# Tuning a minibinder against a DUF4145 domain-containing protein

The target is a DUF4145 domain-containing protein from Gammaproteobacteria.

Target sequence: MDKDVPIFHLFQTLENINDFELTILKCHLLVEEALTELLANKSESPKYILEARLTFANKLQISRALADTSCEPWVWAAISMLNKTRNRLAHNLTSSEVEADVAKFVLFIQNNQLMWPADILDVRNRDFFWAVFVVFKEIRSVVGVE

Starting minibinder sequence: MSPLERRVEELTERSLAANEARIRALARRIVAAAGSDDEDDIDAVAAELLEKAREQGRDNYRELLGVP

In silico complex, binder last:
């Protein structure tokens, strides 16, 4: 992700796409990028992480193997839920099934937060974006300690 | 204080106000699990949780809006 672009502006751009399935795919890529950064940070030779063409599932499992206690268990579970939602899109789910998957993901994360924003974004998919943001931030906190 | 820093504070306080009742309910459950129903114990735990929530909110909104 371009480090000069606030994540809020990224979410505004995704809102303008007006395609929720594409939004899920883009947010899944955002989280995958964070996992790749974590793996690179934990690797002696980071370029081989990029060249390995690891799947999202591989990145998640290896990231947890290397940094299990750096995140609370709910973070790892939330990443897995996002990956499951994205994979189920490939099975041509109805829009109601997609909405149910997203609602489950959002509620799970919300239940693990002291504070959920009331009126922070003027966007249609506010809760989903906040949920993704929280997960993304948790992954990046593993890398940002140094 | 910059305009973005002011917005971070405003969003943090609005979110905190919206979550206050839920946070106090959590404080009551924590104190009850420790075997107390003392309102002073509940107040102390609630104050601690509210301050943690405020700090978390500031941190989240700063990152969201790109404030250094």
């Amino acid at each position: 992700m371009d480090k000069d672009v606030p994540i809020f502006h990224l979410f505004q751009t995704l809102e303008n796409i007006n395609d929720f399935e594409l939004t899920i795919l883009k947010c899944h890529l955002l989280v995958e990028e964070a996992l790749t950064e974590l793996l690179a940070n934990k690797s002696e030779s980071p370029k081989y992480i990029l060249e390995a063409r690891l799947t999202f599932a591989n990145k998640l499992q290896i990231s947890r193997a290397l940094a299990d206690t750096s995140c609370e268990p709910w973070v790892w579970a939330a990443i897995s839920m996002l990956n499951k939602t994205r994979n189920r899109l490939a099975h041509n789910l109805t829009s109601s099934e997609v909405e149910a998957d997203v609602a489950k993901f959002v509620l799970f994360i919300q239940n693990n937060q002291l504070m959920w924003p009331a009126d922070i974004l003027d966007v249609r998919n506010r809760d989903f974006f906040w949920a993704v943001f929280v997960v993304f931030k948790e992954i990046r906190s593993v890398v940002g300690v140094e | 204080m910059s305009p973005l820093e002011r917005r971070v504070e405003e969003l943090t306080e609005r979110s905190l106000a919206a979550n206050e009742a839920r946070i106090r309910a959590l404080a009551r459950r924590i104190v009850a699990a420790a075997g107390s129903d003392d309102e002073d114990d509940i107040d102390a735990v609630a104050a601690e949780l509210l301050e943690k929530a405020r700090e978390q909110g500031r941190d989240n909104y700063r990152e969201l809006l790109g404030v250094p």

Every structure and outcome here is a computed prediction, and none has been tested in the lab.

## The contact faces of helices 1 and 2

Introducing Arg14 to Tyr and Asn19 to Val into the binder's first helix sharply lowers its predicted affinity. In the starting design, Arg14 only grazes target Asp119, while Asn19 rests against target Met115 and hydrogen bonds to the backbone of target Trp116. The candidate cannot be placed reliably on the target. Losing Asn19 looks the likelier cause, but the mutations come as a pair. The starting design remains the template, the best design so far and the basis for the next candidate.

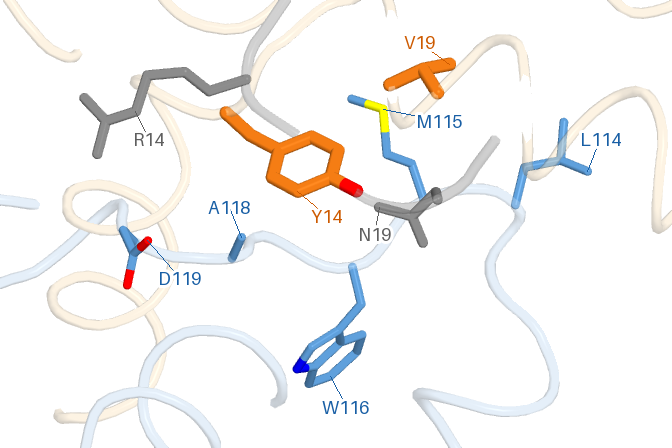
Binder Arg14 to Tyr and Asn19 to Val, overlaid on the template's pose near target Met115, Trp116 and Asp119, with old side chains gray, new ones orange and target residues blue. These views use one predicted model apiece and draw its polar contacts as dashes; some don't hold up in repeat predictions, and the text doesn't count them.

Here Leu64 to Ile, on helix 2, lowers predicted binding. Leucine nestles against target Ile7, Phe8, Phe11 and Phe133, and its backbone hydrogen bonds to that of Phe8. Isoleucine keeps the target's Phe11 and Phe133 and reaches its Trp130, but lets go of Ile7 and Phe8. Binder Asn60 also stops packing against target Lys137. The isomers are similarly hydrophobic, so shape probably matters in this patch.

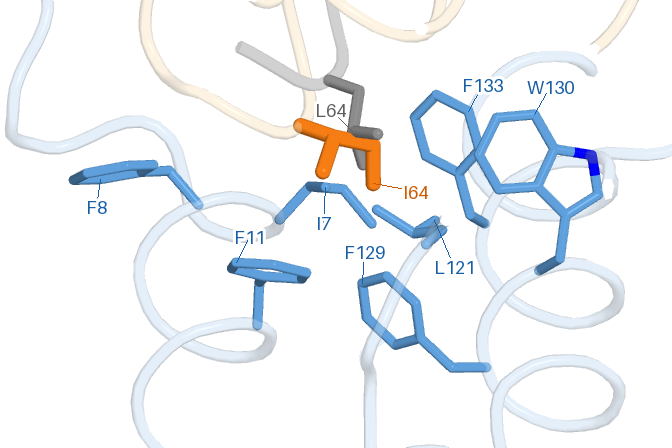
Binder Leu64 to Ile among target Ile7, Phe8, Phe11, Trp130 and Phe133.

Computed affinity following Leu11 to Tyr and Leu16 to Tyr, both on helix 1, turns out about the same. Tyr11 keeps leucine's contact with target Ile120 and adds a hydrogen bond to its backbone, while Tyr16 gives up most of leucine's contact with target Met115. A gain and a loss may be cancelling. Neither mutation is kept.

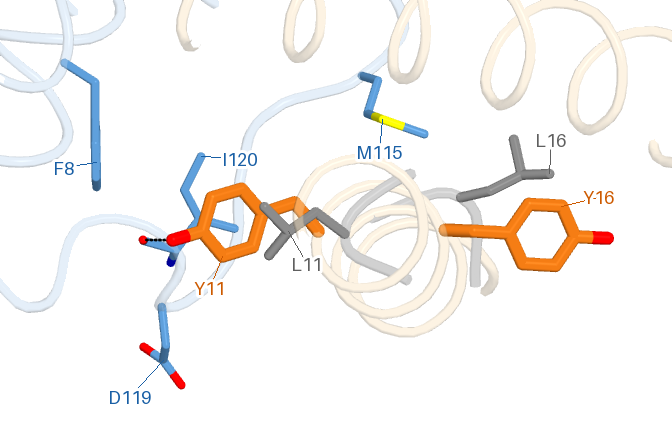
Binder Leu11 to Tyr and Leu16 to Tyr, with target Met115 and Ile120.

If Asn60 to Ile goes ahead on helix 2, the template is expected to remain the better binder. Asn60 lies against target Trp130, Phe133 and Lys137 and hydrogen bonds to the lysine. Isoleucine might seem a natural neighbour for aromatic rings, but it cannot make that bond, which may be why this candidate finds no dependable binding position.

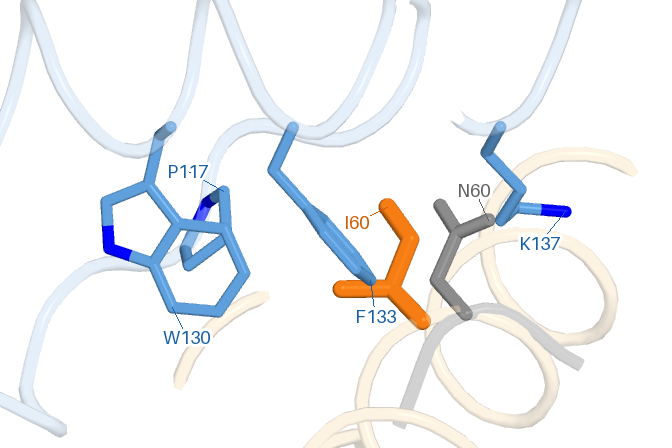
Binder Asn60 to Ile beside target Trp130, Phe133 and Lys137.

## Helix 1 and the target loop around Met115

Introducing Asn19 to Phe greatly lowers the binder's predicted affinity. Asparagine's small amide reaches the backbone of target Trp116 from beside Met115. With phenylalanine there is no trustworthy model of the complex to inspect, though a rigid ring is plausibly too bulky this close to the loop. The template keeps Asn19.

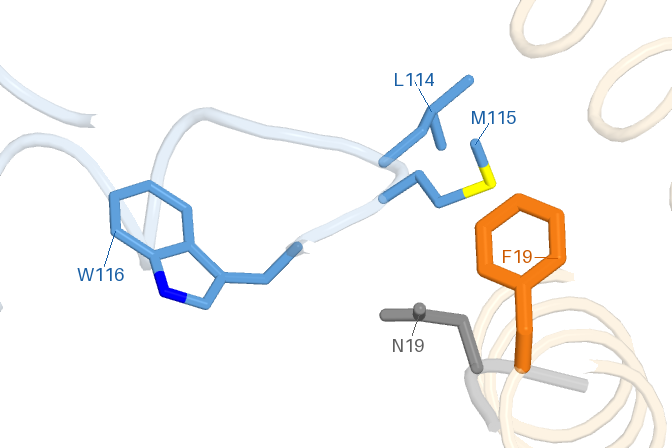
Binder Asn19 to Phe, overlaid on the template's pose, with target Leu114, Met115 and Trp116.

Here Asn19 to Leu keeps predicted binding steady. Leucine gives up the hydrogen bond but lies against both Met115 and Trp116 of the target. Around it, target Met115 exchanges binder Ser15 and Leu16 for Tyr61, and binder Arg22 loses its bond to target Leu114. The amide's hydrogen bond thus seems replaceable if the side chain has roughly asparagine's shape, as leucine does and valine and phenylalanine do not. The template is unchanged.

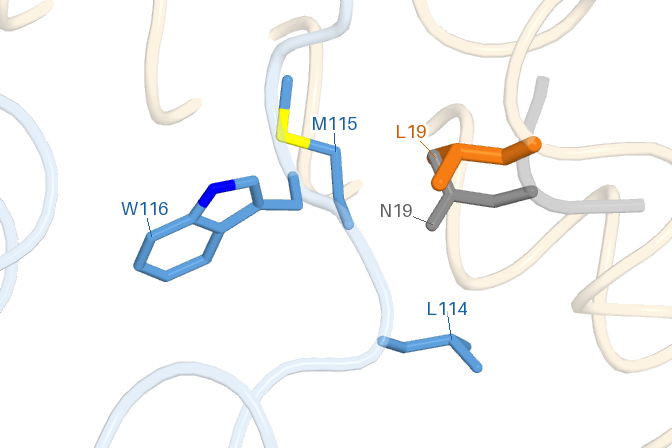
Binder Asn19 to Leu against target Leu114, Met115 and Trp116.

Modelled affinity following Arg22 to His is essentially unchanged. Arginine donates hydrogen bonds to the backbone of target Gln113 and Leu114, whereas the shorter histidine just brushes Leu114. Those bonds apparently can be spared, at least with this polar replacement. With nothing gained, Arg22 stays.

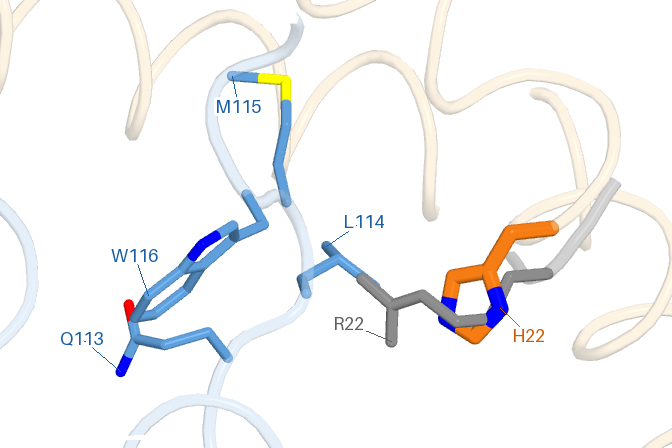
Binder Arg22 to His near target Gln113 and Leu114.

With Ser15 to Asp, the candidate is predicted to outperform the template. Serine sits against target Met115. Aspartate keeps that contact, adds target Pro117 and hydrogen bonds to the backbone of target Ala118. A carboxylate is a good partner for an exposed backbone NH, so a firmer hold on the loop is the likely benefit, even though binder Leu64 slips off target Phe11. This candidate becomes the template.

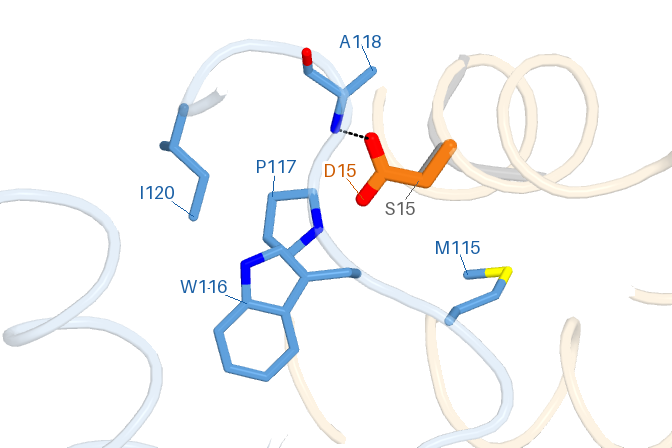
Binder Ser15 to Asp alongside target Met115, Pro117 and Ala118.

## The end of helix 2 and the target's helices

Introducing Glu63 to Lys leaves the binder's predicted affinity about where it is. Glutamate leans on target Phe133 and Lys137. Lysine retains only the Lys137 contact and brings positive charges close together. The reversal might look costly, but the result suggests that charge here matters little, perhaps because flexible side chains can turn their tips toward water. The mutation is not adopted.

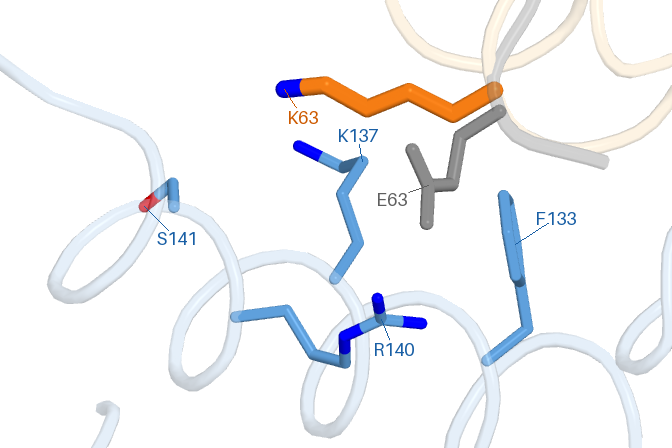
Binder Glu63 to Lys, with target Phe133, Lys137, Arg140 and Ser141.

Here Leu64 to Arg holds computed binding level. Arginine leaves target Ile7 and Phe8, backbone hydrogen bond included, and instead runs along target Phe11 and Phe133 to form a salt bridge with target Glu15. Binder Leu65 also loses target Phe8, while binder Glu63 picks up target Ile7. The salt bridge may supply the compensation that isoleucine lacks at this position. The template keeps leucine.

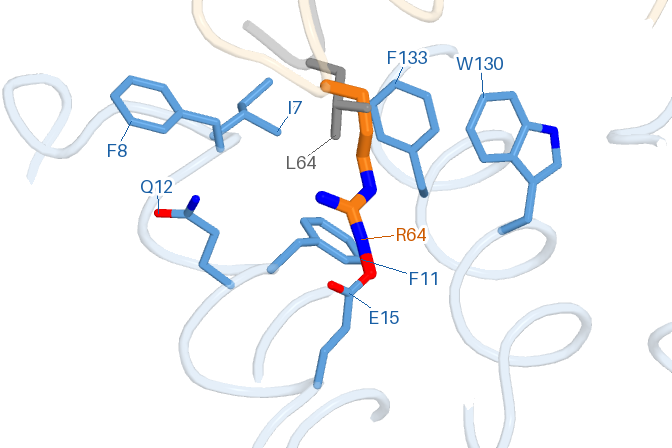
Binder Leu64 to Arg among target Ile7, Phe8, Phe11, Glu15 and Phe133.

## The middle of helix 1

Predicted affinity following Ala17 to Pro turns out higher. Neither residue makes a lasting contact with the target. Elsewhere, binder Glu63 gains target Ile7 and binder Asp15 loses its packing against target Met115. Proline usually disturbs a helix and might adjust this one's shape, but the contacts do not explain the improvement. Pro17 joins Asp15 in the template.

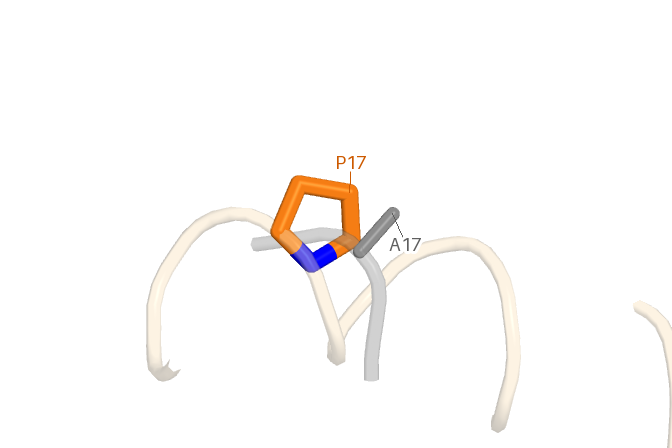
Binder Ala17 to Pro, with no target residue near enough to be drawn.

If Arg22 to Leu goes ahead, the template is predicted to be by far the better binder. Arginine's bonds to the backbone of target Gln113 and Leu114 disappear, and leucine finds no stable contact in their place. The binder shifts on the target, and its Asp59 loses the salt bridge to target Lys137. Since histidine also forgoes those hydrogen bonds and is tolerated in an earlier template, the need here may be for a polar side chain more than for the bonds themselves.

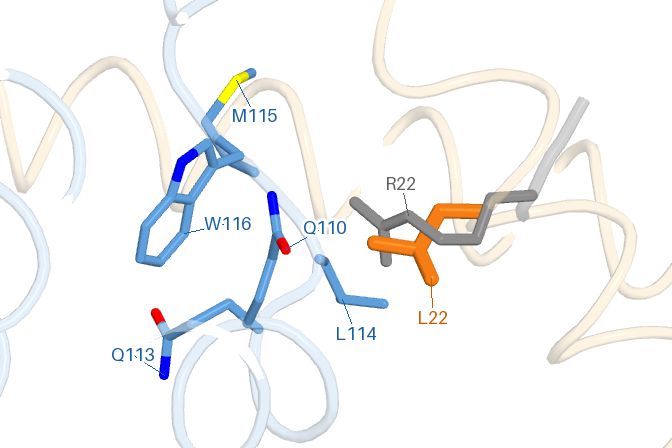
Binder Arg22 to Leu near target Gln110, Gln113 and Leu114.

## Around target Lys137 and Phe133, and away from the interface

Introducing Asp59 to Leu and Asn60 to Arg into helix 2 lowers predicted affinity steeply. Both original residues engage target Lys137, Asp59 through a salt bridge and Asn60 through a hydrogen bond. Leu59 has no consistent partner, while Arg60 stays on target Trp130 and Phe133, adds Val134 and pairs with Glu138. Contacts along the target loop also rearrange. Abandoning Lys137 and putting a positive charge near it probably outweighs the new salt bridge, though neither mutation can be blamed alone. Both are dropped.

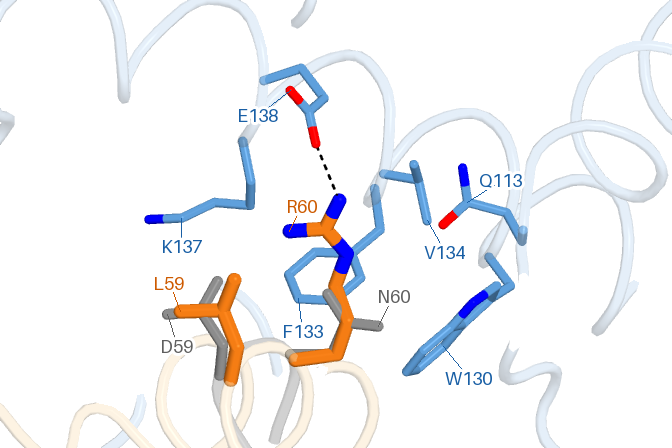
Binder Asp59 to Leu and Asn60 to Arg, with target Trp130, Phe133, Val134, Lys137 and Glu138.

Here Leu50 to Arg and Glu63 to Lys, both on helix 2, keep modelled binding steady. Position 50 has no regular contact with the target before or after. Lys63 stays against target Phe133 and the like-charged Lys137, and trades target Ile7 for a hydrogen bond to Ser141. Binder Arg22 meanwhile loses its bond to target Leu114. The exchanges appear to balance, and the template stands.

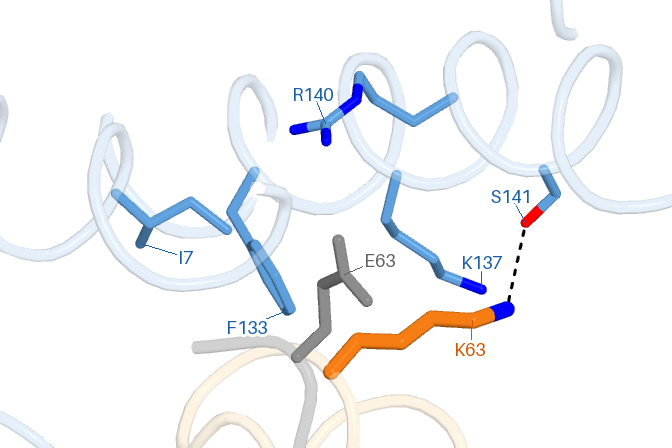
Binder Glu63 to Lys near target Ile7, Phe133, Lys137 and Ser141.

Computed affinity following Arg7 to Leu and Glu63 to Lys comes out higher. Position 7, early in helix 1, makes no sustained target contact with either side chain. Lys63 again sits by target Lys137 and bonds to Ser141, giving up glutamate's contacts with target Ile7 and Phe133. Because Lys63 is neutral in the earlier candidates, Leu7 or the combination may be responsible, but Leu7 is never tried alone and the contacts offer no clear reason. Both mutations enter the template.

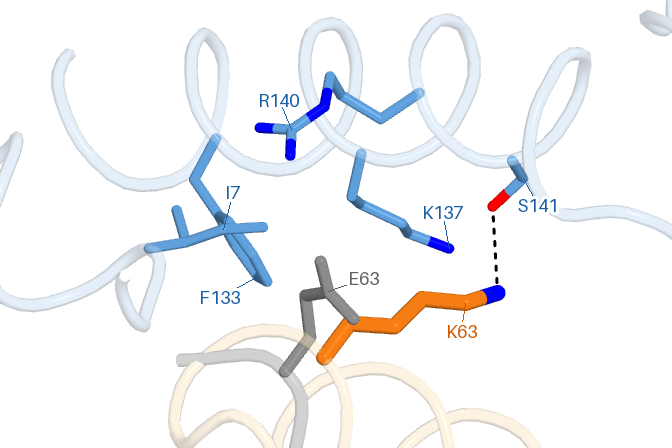
Binder Glu63 to Lys, with target Phe133, Lys137, Arg140 and Ser141.

With Ala53 to Val and Leu64 to Lys on helix 2, the candidate is expected to bind less well than the template. Val53 touches target Leu114 and Met115, as alanine does. Lys64 keeps the contacts with target Phe8 and Phe133 but swaps packing against Ile7 for a backbone hydrogen bond to it. At the target loop, binder Lys52, Gln56 and Tyr61 gain contacts while Leu16, Asn19 and Arg22 lose some. The loop may be drawn toward helix 2 at the expense of helix 1, but the mutations' effects cannot be separated, and neither is kept.

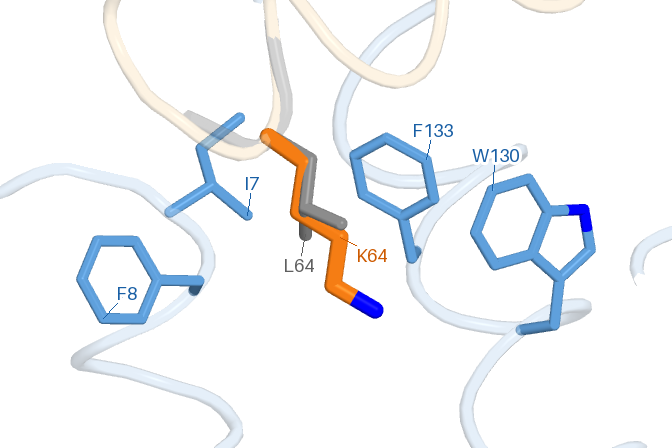
Binder Leu64 to Lys among target Ile7, Phe8, Trp130 and Phe133.

## The edges of the interface

Introducing Thr12 to Phe into helix 1 lowers the binder's predicted affinity. Threonine hardly reaches target Met115, and phenylalanine settles against it. Over on helix 2, however, binder Asp59 loses its salt bridge to target Lys137. The ring may buy local packing by nudging the rest of the binder out of place. Thr12 stays.

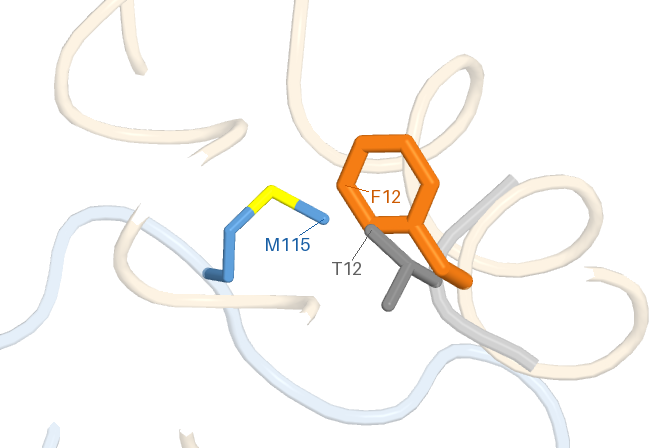
Binder Thr12 to Phe beside target Met115.

Here Ala18 to Lys on helix 1, together with Lys63 to Met on helix 2, lowers computed binding. Lys18 touches target Ala118 just as alanine does. Met63 removes the like-charge pairing and spreads over target Ile7, Phe133, Lys137 and Glu146, but forfeits the hydrogen bond to target Ser141. Binder Asp59 and Asn60 also gain packing against target Lys137. All that extra contact leaves the decline without a clear explanation, and either mutation could be the cause. The template takes neither.

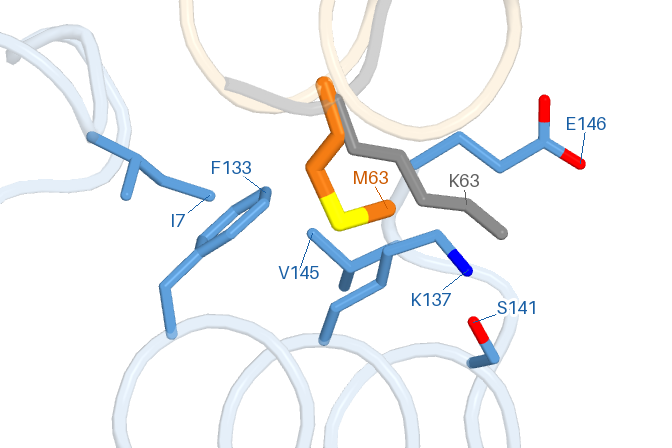
Binder Lys63 to Met, with target Ile7, Phe133, Lys137, Ser141 and Glu146.

Predicted affinity following Leu16 to Tyr, this time alone, turns out lower. Leucine fits against target Met115, whereas tyrosine only skims it, so the loss of that hydrophobic contact is the likely cost. This suggests that Tyr11 compensates in the earlier pairing, although the template has changed since then. Leu16 is retained.

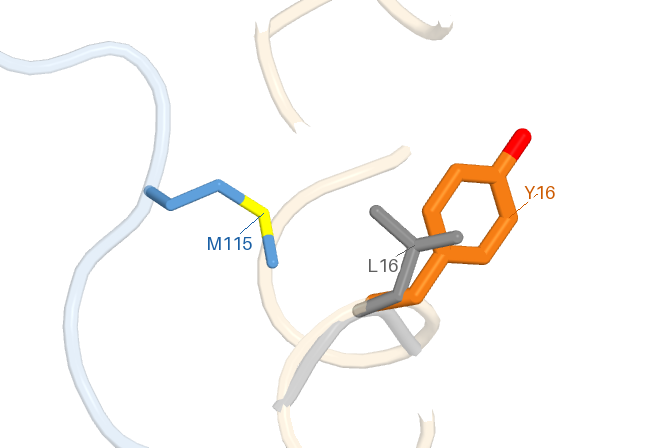
Binder Leu16 to Tyr beside target Met115.

## The whole interface

The best design carries Arg7 to Leu, Ser15 to Asp, Ala17 to Pro and Glu63 to Lys. It is predicted to bind far better than the starting design, and its interface is modelled with confidence.

Final sequence: MSPLERLVEELTERDLPANEARIRALARRIVAAAGSDDEDDIDAVAAELLEKAREQGRDNYRKLLGVP

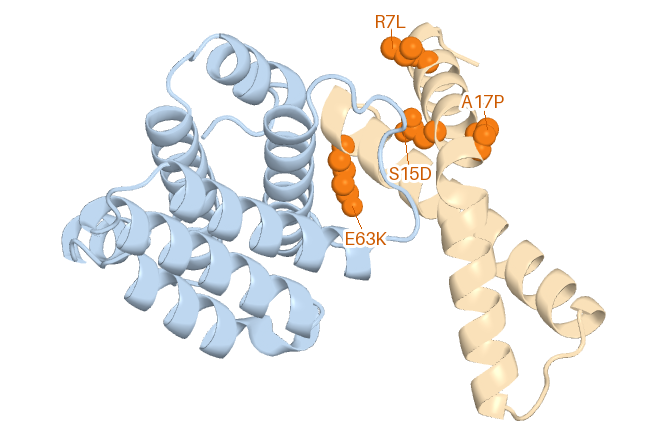
The whole final complex, with the target pale blue, the binder pale orange and the side chains that differ from the start as orange spheres.

Along the target loop from Gln113 to Ala118, the predictions favor a binder that packs around Met115 and offers polar groups to the backbone. On helix 1, that means aspartate at 15 to bond with target Ala118, leucine at 16, asparagine or the similarly shaped leucine at 19, and a polar residue such as arginine or histidine at 22. In the final design, binder Ala53 and Gln56 hold the same loop from helix 2.

Against the target's helices, the predictions favor keeping binder Asp59 and Asn60 as partners for target Lys137, with binder Asn60 and Tyr61 lying on target Trp130. Leucines at binder positions 64 and 65 cover the hydrophobic patch around target Phe8, although arginine at 64, reaching target Glu15, does about as well. Binder position 63 accepts glutamate or lysine. Positions off the interface also deserve a look, since Pro17 helps on its own and Leu7 helps in company with Lys63.

The binder mutations that the predictions argue against are aromatic rings at 12, 16 or 19, leucine at 22, isoleucine at 60 or 64, and combinations that abandon target Lys137. Extra packing alone is a poor guide, as several candidates gain contacts and still lose predicted affinity.